SoxS protein (Paracoccus seriniphilus): nanobody interface variants

Target, SoxS protein from Paracoccus seriniphilus: MSPTRTRRSFLVQAAALTLTAPALLHHGAQAAVANPPRIDWDATPVRLMMVESKGCIYCEAWRREIGPGYPLSSEGRAAPLLPIDIDGPWPDGLALERRPTITPTFILLRQGVELTRLEGYPGDQFFYPAIALMMTRAGIPTG
Starting nanobody, numbered sequentially along the chain: QVQLVESGGGLVQPGRSLRLSCAASGYTVSSDRTAWYRQAPGKQRELVASISSGGNTYYADSVKGRFTISRDNGKNTVYLQMNSLKPEDTAVYYCNVPLLDYWGQGTQVTVSS

In silico complex, binder last:
Amino acid sequence: MSPTRTRRSFLVQAAALTLTAPALLHHGAQAAVANPPRIDWDATPVRLMMVESKGCIYCEAWRREIGPGYPLSSEGRAAPLLPIDIDGPWPDGLALERRPTITPTFILLRQGVELTRLEGYPGDQFFYPAIALMMTRAGIPTG
Amino acid sequence: QVQLVESGGGLVQPGRSLRLSCAASGYTVSSDRTAWYRQAPGKQRELVASISSGGNTYYADSVKGRFTISRDNGKNTVYLQMNSLKPEDTAVYYCNVPLLDYWGQGTQVTVSS
């Protein structure tokens, strides 16, 4: 009996302004990335977080085999990719069941809270069936 | 049908405490994660705290050490104890079951001197 759950805030400063030159102020730890990504949950309440690491062979396989098509897929439109390096920085506002220890790990998030995860990349043949099952369990339409 | 009813909000002075309640019906609160979000006027809704079915907790950096989430399975209720309240904590607070994507109507917390 709930009314629609629309806490949508219209994001006016979404992407364009965050790429200013001051974002280059993180000196000294070149391996550490810039500021943690800001996540606009009002605009994209559901995300697929991909926890990855430098030199991760299965992350590279995913990026080659799935990555280019993912934003165009029904799964990618429903849960846009949120890439996070396992070594950080991690954004505030993520409530995970546990810290991931393998890469890649794919975590389906709603409004910052983990709904379910896929630990490891199962190959191009099985990735989308696995993600679709996760989304079905969470009541997220995949088309 | 699932219902989540928040209560316990109010107007308090800075430094004081409030305890919010999220009473559930049609749903067992230990079955999945319950979360508290808040939204101040003109701001994005933000995750404040959550508790998993197994009791694992999360707190936003802005509330760590001041807020405590807990669950009473016998009362089918999740609580948010808010200590050392600041004006920046002023918001409507909502409980939510993220798996179900269901929200209560919210309870107003106002912290002002």
């Amino acid at each position: 009996m709930s009314p629609t759950r629309t806490r949508r805030s219209f994001l006016v400063q979404a992407a364009a302004l965050t790429l200013t030159a001051p974002a280059l102020l993180h000196h000294g730890a070149q391996a550490a990335v810039a500021n943690p990504p800001r996540i606009d949950w009002d605009a994209t309440p559901v995300r697929l977080m991909m926890v990855e690491s430098k030199g991760c062979i299965y992350c590279e396989a995913w990026r080659r085999e799935i990555g280019p098509g993912y934003p165009l897929s029904s799964e990618g439109r429903a849960a846009p990719l949120l890439p996070i390096d396992i070594d950080g920085p991690w954004p505030d506002g993520l409530a995970l069941e546990r810290r991931p220890t393998i890469t890649p790990t794919f975590i389906l998030l709603r409004q910052g809270v983990e709904l379910t995860r896929l630990e490891g990349y199962p190959g191009d043949q099985f990735f989308y069936p696995a993600i679709a099952l996760m989304m079905t369990r969470a009541g997220i339409p995949t088309g | 049908q699932v219902q989540l009813v928040e209560s316990g909000g109010g107007l308090v002075q800075p430094g004081r405490s409030l305890r919010l309640s999220c009473a559930a019906s049609g749903y067992t609160v230990s079955s999945d994660r319950t979360a508290w979000y808040r939204q101040a006027p003109g701001k994005q809704r933000e995750l404040v705290a959550s508790i998993s079915s197994g009791g694992n907790t999360y707190y936003a950096d802005s509330v760590k050490g001041r807020f405590t989430i807990s669950r009473d399975n016998g009362k089918n209720t999740v609580y948010l104890q808010m200590n050392s309240l600041k004006p920046e904590d002023t918001a409507v607070y909502y409980c939510n079951v993220p798996l179900l994507d269901y929200w209560g109507q919210g309870t107003q917390v106002t912290v002002s001197s």

Nothing here has been measured in a laboratory: the structures are computed, and each effect is called from the interface score that a structure prediction model gives.

The first variant is p.Asp101Ser/p.Tyr102Arg, two neighbouring replacements in CDR3 of the nanobody. Its interface score against the target is likely far worse than that of the working design, which here is the starting nanobody and stays unchanged. In that design Asp101 lies against the target's Arg110, while Tyr102 has no lasting contact with the target. The variant is not placed with any confidence, so its new contacts cannot be read. Serine gives up the negative charge that faces Arg110, which may be part of the problem, but the pair does not show how much each replacement contributes.

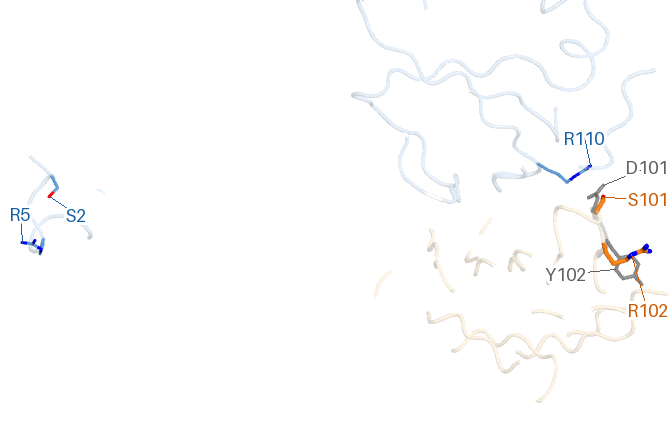
Close-up of p.Asp101Ser/p.Tyr102Arg with the target's Ser2, Arg5 and Arg110; the old side chains are gray, the new ones orange and the target's residues blue. The close-ups each come from a single predicted structure, whose polar contacts are dashed; the text counts only contacts that most of the models share.

The next variant, p.Tyr58Leu/p.Tyr102Asn, is classed by prediction as strongly affinity-reducing, and it is not carried forward. Tyr58 is in CDR2. In the working design its side chain hydrogen-bonds to the target's Asp92 and to the backbone of Gly93, and it also packs against Gly93, Leu94 and Ala95. Leucine is greasy enough to pack but cannot form hydrogen bonds through its side chain, a likely handicap beside Asp92. The model gives no trustworthy position for the variant, and the change at Tyr102 in CDR3 comes along with it, so the loss cannot be pinned on residue 58 alone.

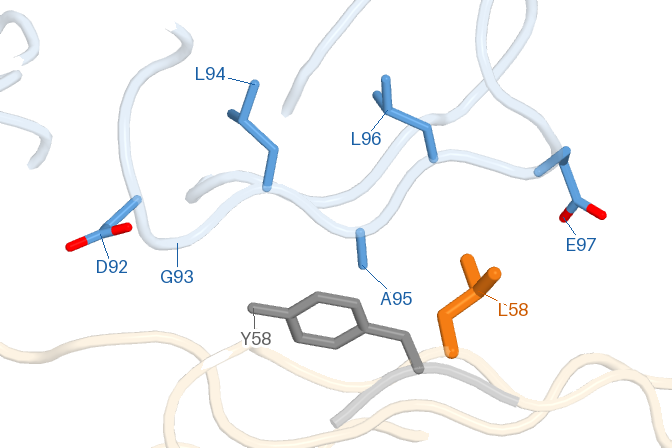
Close-up of p.Tyr58Leu, with the target's Asp92, Gly93, Leu94, Ala95, Leu96 and Glu97.

Carrying p.Tyr58Glu/p.Tyr102Leu, the complex with the target appears less stable than the working design, again only by prediction, and the working design stands. Glutamate can hydrogen-bond, unlike leucine, but it brings a negative charge to the place where Tyr58 meets the target's Asp92, also negative. Repulsion between the two is a reasonable inference. The aromatic ring that packs on Gly93, Leu94 and Ala95 is gone as well. Once more the modelled pose is too uncertain to give contacts, and the leucine at 102 shares in the result.

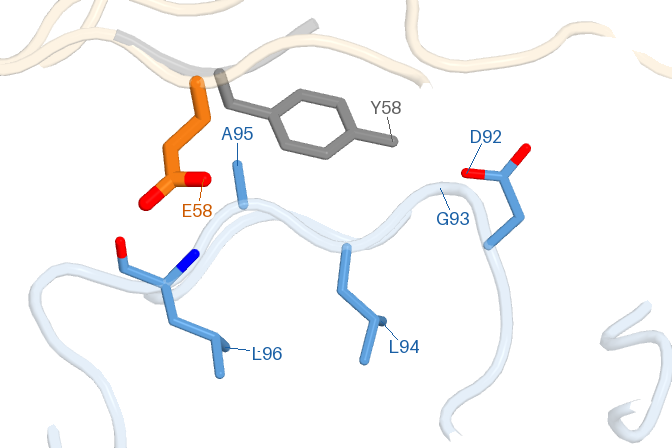
Close-up of p.Tyr58Glu, with the target's Asp92, Gly93, Leu94, Ala95 and Leu96.

Binding affinity following p.Tyr102Phe is predicted to be higher, so this replacement is carried forward and the working design now has Phe102. The change is small: phenylalanine keeps the aromatic ring of tyrosine and drops its hydroxyl group. Neither side chain, at this place late in CDR3, makes a steady contact with the target. The contacts therefore do not explain the gain. What can be said is that the hydroxyl of Tyr102 does not seem to be needed.

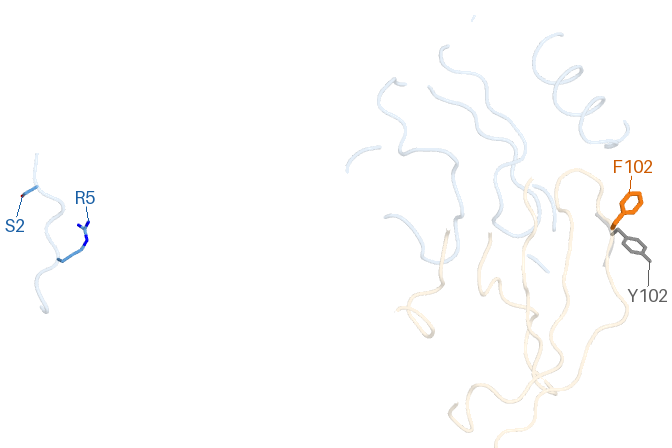
Close-up of p.Tyr102Phe, with the target's Ser2 and Arg5.

For p.Gly54Ser/p.Pro98Ala, the interface score against the target is likely far worse than that of the working design, which is kept. Gly54, in CDR2, has no steady contact with the target at this stage. Pro98, in CDR3, has two: its backbone hydrogen-bonds to the target's Arg110, and its ring packs on Val113. Alanine is smaller than proline and offers Val113 less surface, a possible reason for the drop. With no dependable pose for the variant and two replacements made together, the cause stays open.

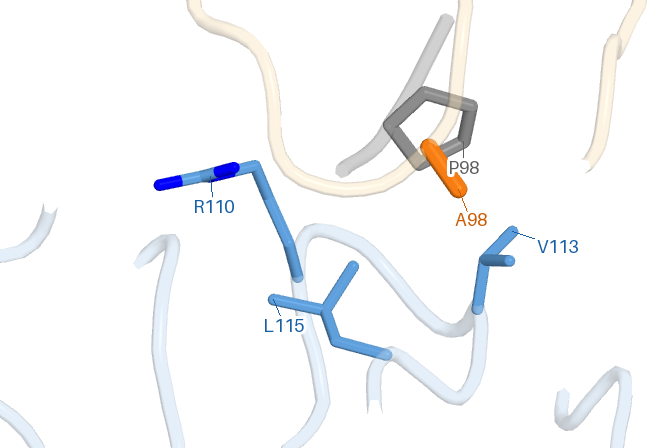
Close-up of p.Pro98Ala, laid onto the earlier design's pose, with the target's Arg110, Val113 and Leu115.

The single variant p.Pro98Ala is likewise classed by prediction as strongly affinity-reducing, and the working design keeps Pro98. This isolates one half of the previous pair: the proline-to-alanine change is enough for a large predicted loss without any change at Gly54. The contacts at stake are the same, the backbone hydrogen bond to the target's Arg110 and the packing on Val113. Alanine still has a backbone that could bond, so the lost bulk of the proline ring is the likelier weakness, though the uncertain pose prevents a direct check.

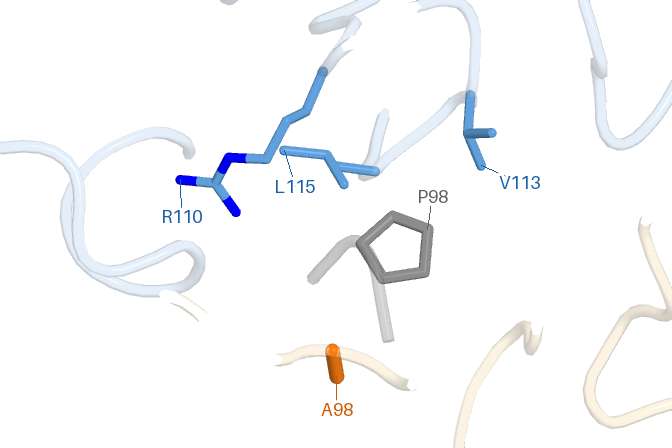
Close-up of p.Pro98Ala, laid onto the earlier design's pose, with the target's Arg110, Val113 and Leu115.

Carrying p.Tyr58Ile, the complex with the target appears much less stable than the working design, according to the model, and Tyr58 is retained. Here residue 58 changes alone, so the predicted loss belongs to this position. Isoleucine, like leucine, is apolar: it cannot replace the side-chain hydrogen bonds that Tyr58 makes to the target's Asp92 and to the backbone of Gly93. That is the probable reason, although the variant's own pose is too poorly defined to show what remains of the packing on Gly93, Leu94 and Ala95.

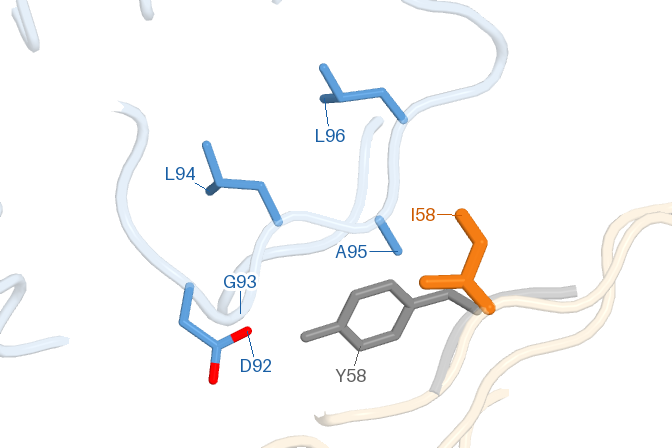
Close-up of p.Tyr58Ile, laid onto the earlier design's pose, with the target's Asp92, Gly93, Leu94, Ala95 and Leu96.

Binding affinity following p.Arg33Ile/p.Gly54Ser is predicted to be much lower, and neither replacement is taken up. Arg33, in CDR1, forms a salt bridge with the target's Glu97 and packs on Val113; Gly54 in CDR2 still has no steady contact. Isoleucine has no charge, so the salt bridge cannot form. Whether that accounts for the result cannot be told from a pair, and the model does not settle on a pose that would help.

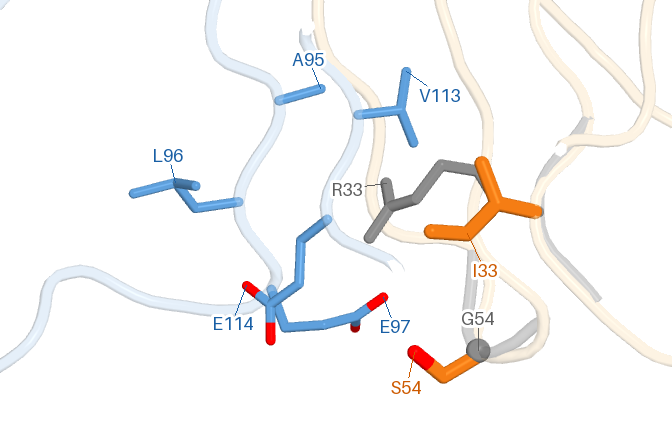
Close-up of p.Arg33Ile/p.Gly54Ser, laid onto the earlier design's pose, with the target's Ala95, Leu96, Glu97, Val113 and Glu114.

For p.Asp32Tyr, the interface score against the target is likely about equal to that of the working design, which therefore keeps Asp32. The replacement sits in CDR1, next to Arg33, and exchanges a small negative side chain for a large aromatic one. Neither residue makes a steady contact with the target, which fits the flat outcome. On its own, this position appears tolerant of a considerable change in size and charge.

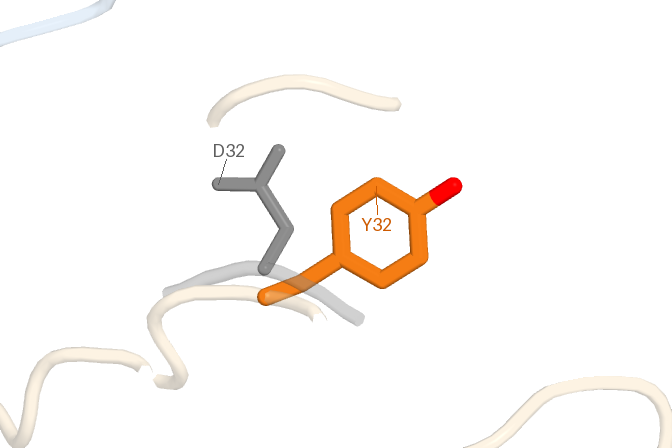
Close-up of p.Asp32Tyr, where no target residue is close enough to be drawn.

The variant p.Leu99Tyr is classed by prediction as strongly affinity-reducing, and Leu99 stays. In the working design this CDR3 residue packs on the target's Leu115 and Ala138, and its backbone hydrogen-bonds to Arg110. Tyrosine is larger and carries a polar hydroxyl group, so it may not fit the apolar space that leucine occupies. The variant has no reliable pose, so this remains an inference from the old contacts.

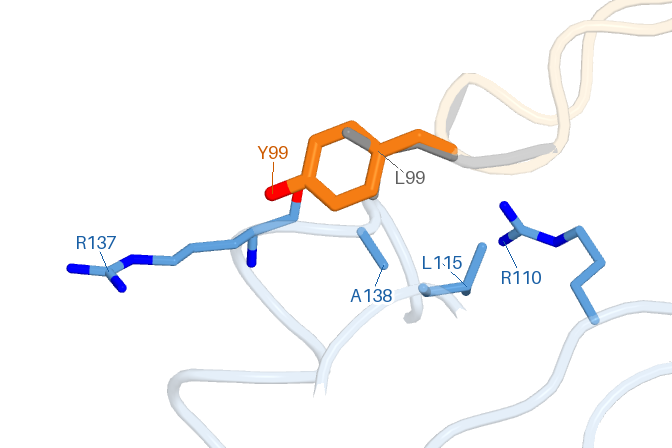
Close-up of p.Leu99Tyr, laid onto the earlier design's pose, with the target's Arg110, Leu115, Arg137 and Ala138.

Carrying p.Asp32Tyr/p.Arg33Ile, the complex with the target appears more stable than the working design in the prediction, and both replacements are carried forward. Tyr32 still makes no steady contact. Ile33 loses the salt bridge to the target's Glu97 but packs on Glu97, Val113 and Glu114. The whole pose shifts: the side chain of Gln44, in the framework, now hydrogen-bonds to Asp42 instead of Asp40, and Ser52 in CDR2 packs on Glu97 and hydrogen-bonds to its backbone, while the backbone bond from Leu99 to Arg110 disappears. Apolar packing at 33 plausibly helps offset the lost charge pair, but the gain belongs to the two replacements together.

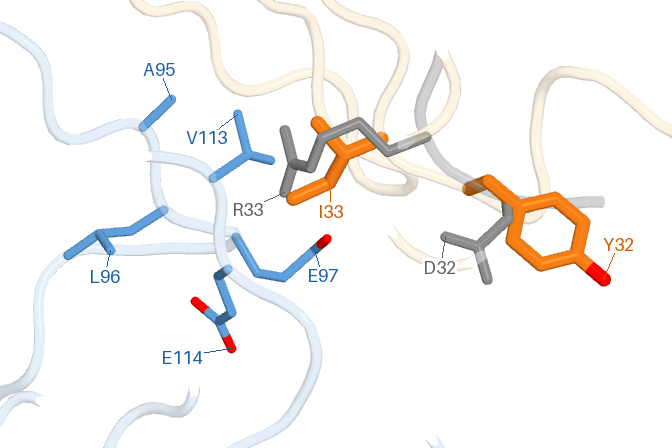
Close-up of p.Asp32Tyr/p.Arg33Ile, with the target's Ala95, Leu96, Glu97, Val113 and Glu114.

Binding affinity following p.Ile33Asn is predicted to be lower, so Ile33 remains. Asparagine is polar and less bulky, and it makes only slight contact with the target's Glu97, Val113 and Glu114, where isoleucine packs firmly. The pose shifts again. The backbone bond from Leu99 to Arg110 returns and Trp103 packs on Gln111, but Gln44 loses its bond to Asp42 and Ser52 loses its contacts with Glu97. The weaker apolar packing at 33 is the likely source of the loss.

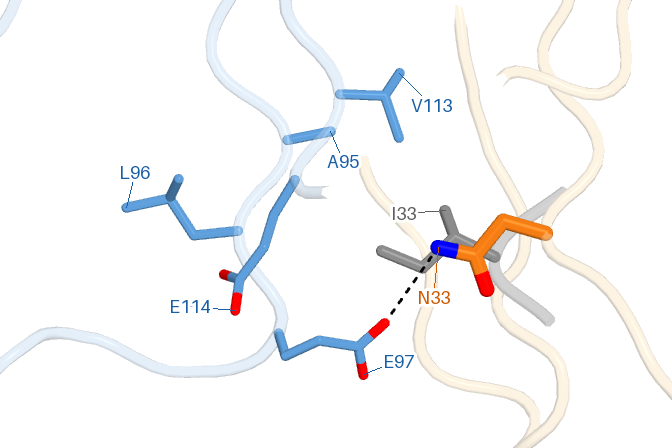
Close-up of p.Ile33Asn, with the target's Ala95, Leu96, Glu97, Val113 and Glu114.

For p.Tyr59Gln, the interface score against the target is likely better than that of the working design, which now takes up Gln59. The residue is in CDR2, beside the important Tyr58, yet it is at the edge of the interface: tyrosine and glutamine alike have only a marginal contact with the target's Asp92. The replacement trades an aromatic side chain for a polar, uncharged one. Since the contacts hardly differ, they give no reason for the improvement.

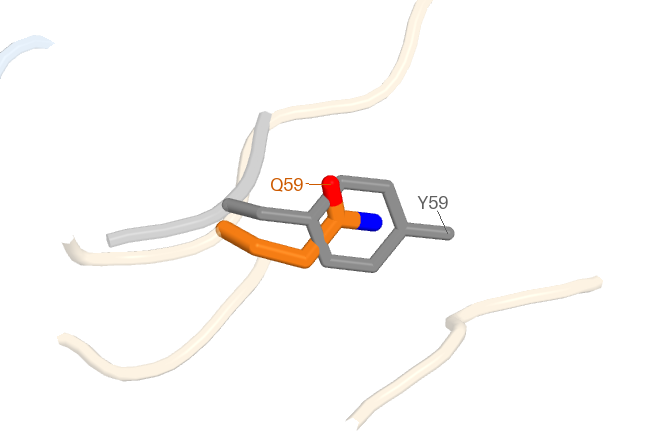
Close-up of p.Tyr59Gln, where no target residue is close enough to be drawn.

The variant p.Pro98Tyr is classed by prediction as strongly affinity-reducing, and Pro98 is kept. Its backbone hydrogen bond to the target's Arg110 and its packing on Val113 are still present in the current working design. Alanine is smaller than proline and tyrosine much larger, and both are predicted to do badly, which suggests that the space beside Val113 suits a side chain of about proline's size. No confident placement is available for Tyr98 itself.

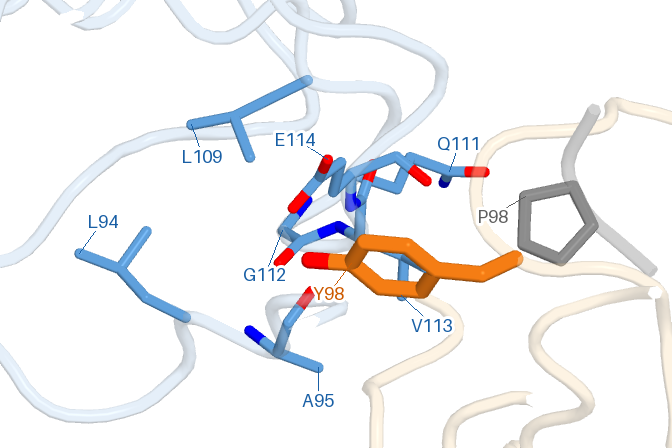
Close-up of p.Pro98Tyr, laid onto the earlier design's pose, with the target's Leu94, Ala95, Leu109, Gln111, Gly112, Val113 and Glu114.

Carrying p.Leu99Val, the complex with the target appears much less stable than the working design, as modelled, and Leu99 is retained. This time the contacts can be read. Leucine packs on both Leu115 and Ala138 of the target; valine, also apolar but shorter, keeps Leu115 and loses Ala138. The missing reach is a likely reason for the drop, which is large for so modest a change.

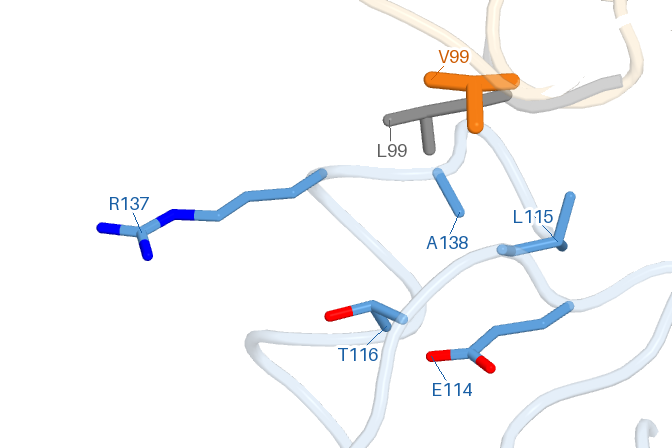
Close-up of p.Leu99Val, with the target's Glu114, Leu115, Thr116, Arg137 and Ala138.

Binding affinity following p.Gly54Ser is predicted to be about unchanged, and the working design keeps Gly54. In the present pose, the backbone of residue 54 hydrogen-bonds to the target's Glu97. Serine preserves that bond and adds a second from its side chain, yet no benefit is predicted. The extra bond may simply replace one with water, so its net worth could be small.

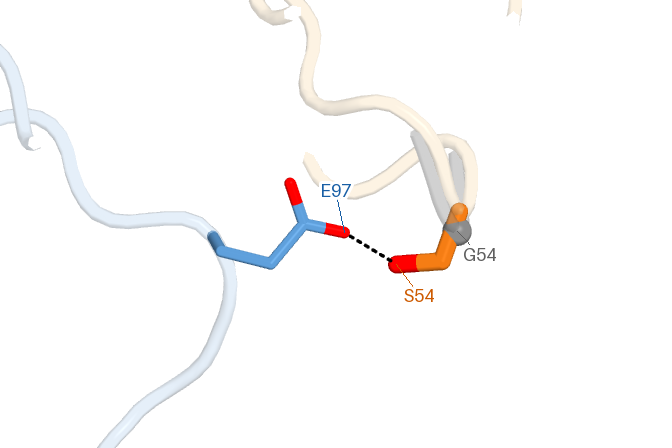
Close-up of p.Gly54Ser, with the target's Glu97.

For p.Gly54Ser/p.Pro98Ala, now tried in the current working design, the interface score against the target is likely far worse, and the design is unchanged. Serine at 54 is roughly neutral by itself in this same background, so the alanine at 98 is the probable cause, in line with its large predicted cost when tested alone earlier. The contacts put at risk are the backbone bond to the target's Arg110 and the packing on Val113, but the variant's pose is too uncertain to show their fate.

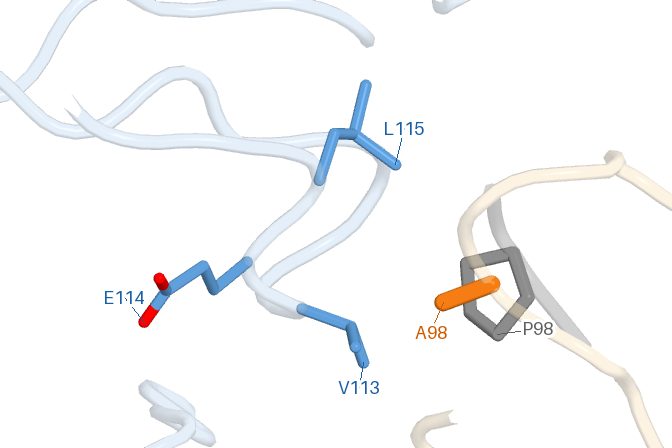
Close-up of p.Pro98Ala, laid onto the earlier design's pose, with the target's Val113, Glu114 and Leu115.

The variant p.Pro98Ala/p.Leu99Val is classed by prediction as strongly affinity-reducing, and it is not carried forward. Both replacements trim apolar side chains next to each other in CDR3, where Pro98 packs on the target's Val113 and Leu99 on Leu115 and Ala138. Each has a large predicted cost alone, so less apolar surface here is a consistent explanation. The model offers no dependable pose, and the pair does not reveal whether the two losses add up.

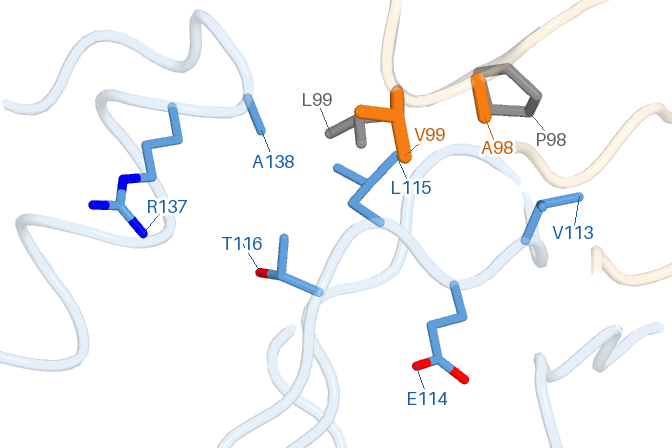
Close-up of p.Pro98Ala/p.Leu99Val, laid onto the earlier design's pose, with the target's Val113, Glu114, Leu115, Thr116, Arg137 and Ala138.

The best design overall is thus the starting nanobody with p.Asp32Tyr, p.Arg33Ile, p.Tyr59Gln and p.Tyr102Phe. It is predicted to be far better than the start, with moderate confidence in its modelled interface.

Final design: QVQLVESGGGLVQPGRSLRLSCAASGYTVSSYITAWYRQAPGKQRELVASISSGGNTYQADSVKGRFTISRDNGKNTVYLQMNSLKPEDTAVYYCNVPLLDFWGQGTQVTVSS

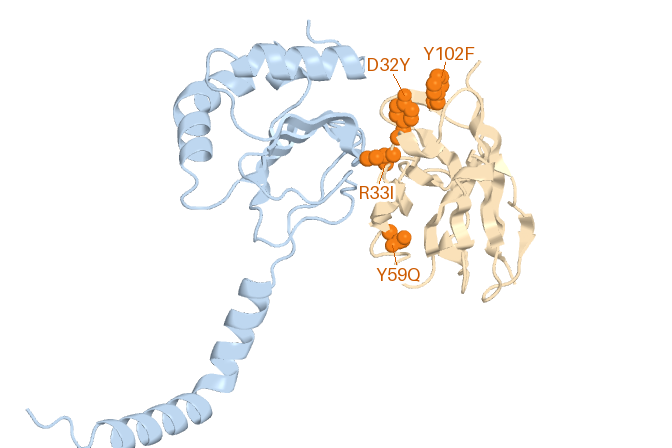
The whole final complex, with the target in pale blue, the binder in pale orange and the side chains that differ from the start as orange spheres.

What this target wants from a binder, as far as the predictions go, is a close apolar fit in CDR3 and a hydrogen-bonding aromatic residue in CDR2. At 98 they favor proline against the target's Val113, with both alanine and tyrosine costly. At 99 they favor leucine, which reaches Leu115 and Ala138; valine is too short and tyrosine probably too large or too polar. At 58 they favor tyrosine, which combines packing on Gly93, Leu94 and Ala95 with hydrogen bonds to Asp92 and the backbone of Gly93. Isoleucine fails there alone, and leucine and glutamate fail in pairs; a negative charge near Asp92 is best avoided.

At 33 the predictions favor isoleucine over asparagine once Tyr32 is present, but isoleucine in place of arginine has only been tried alongside other changes, with opposite results. Position 54 accepts glycine or serine equally in the later design. Gln59 and Phe102 are favored for reasons the contacts do not show. Asp101 is best left facing Arg110, though the evidence is a single paired variant. Tyr37, Gln44, Ser52, Ser53, Asn56 and Asp61 of the binder also make contacts in the final model, but none of them has been varied, so their importance is still an open question.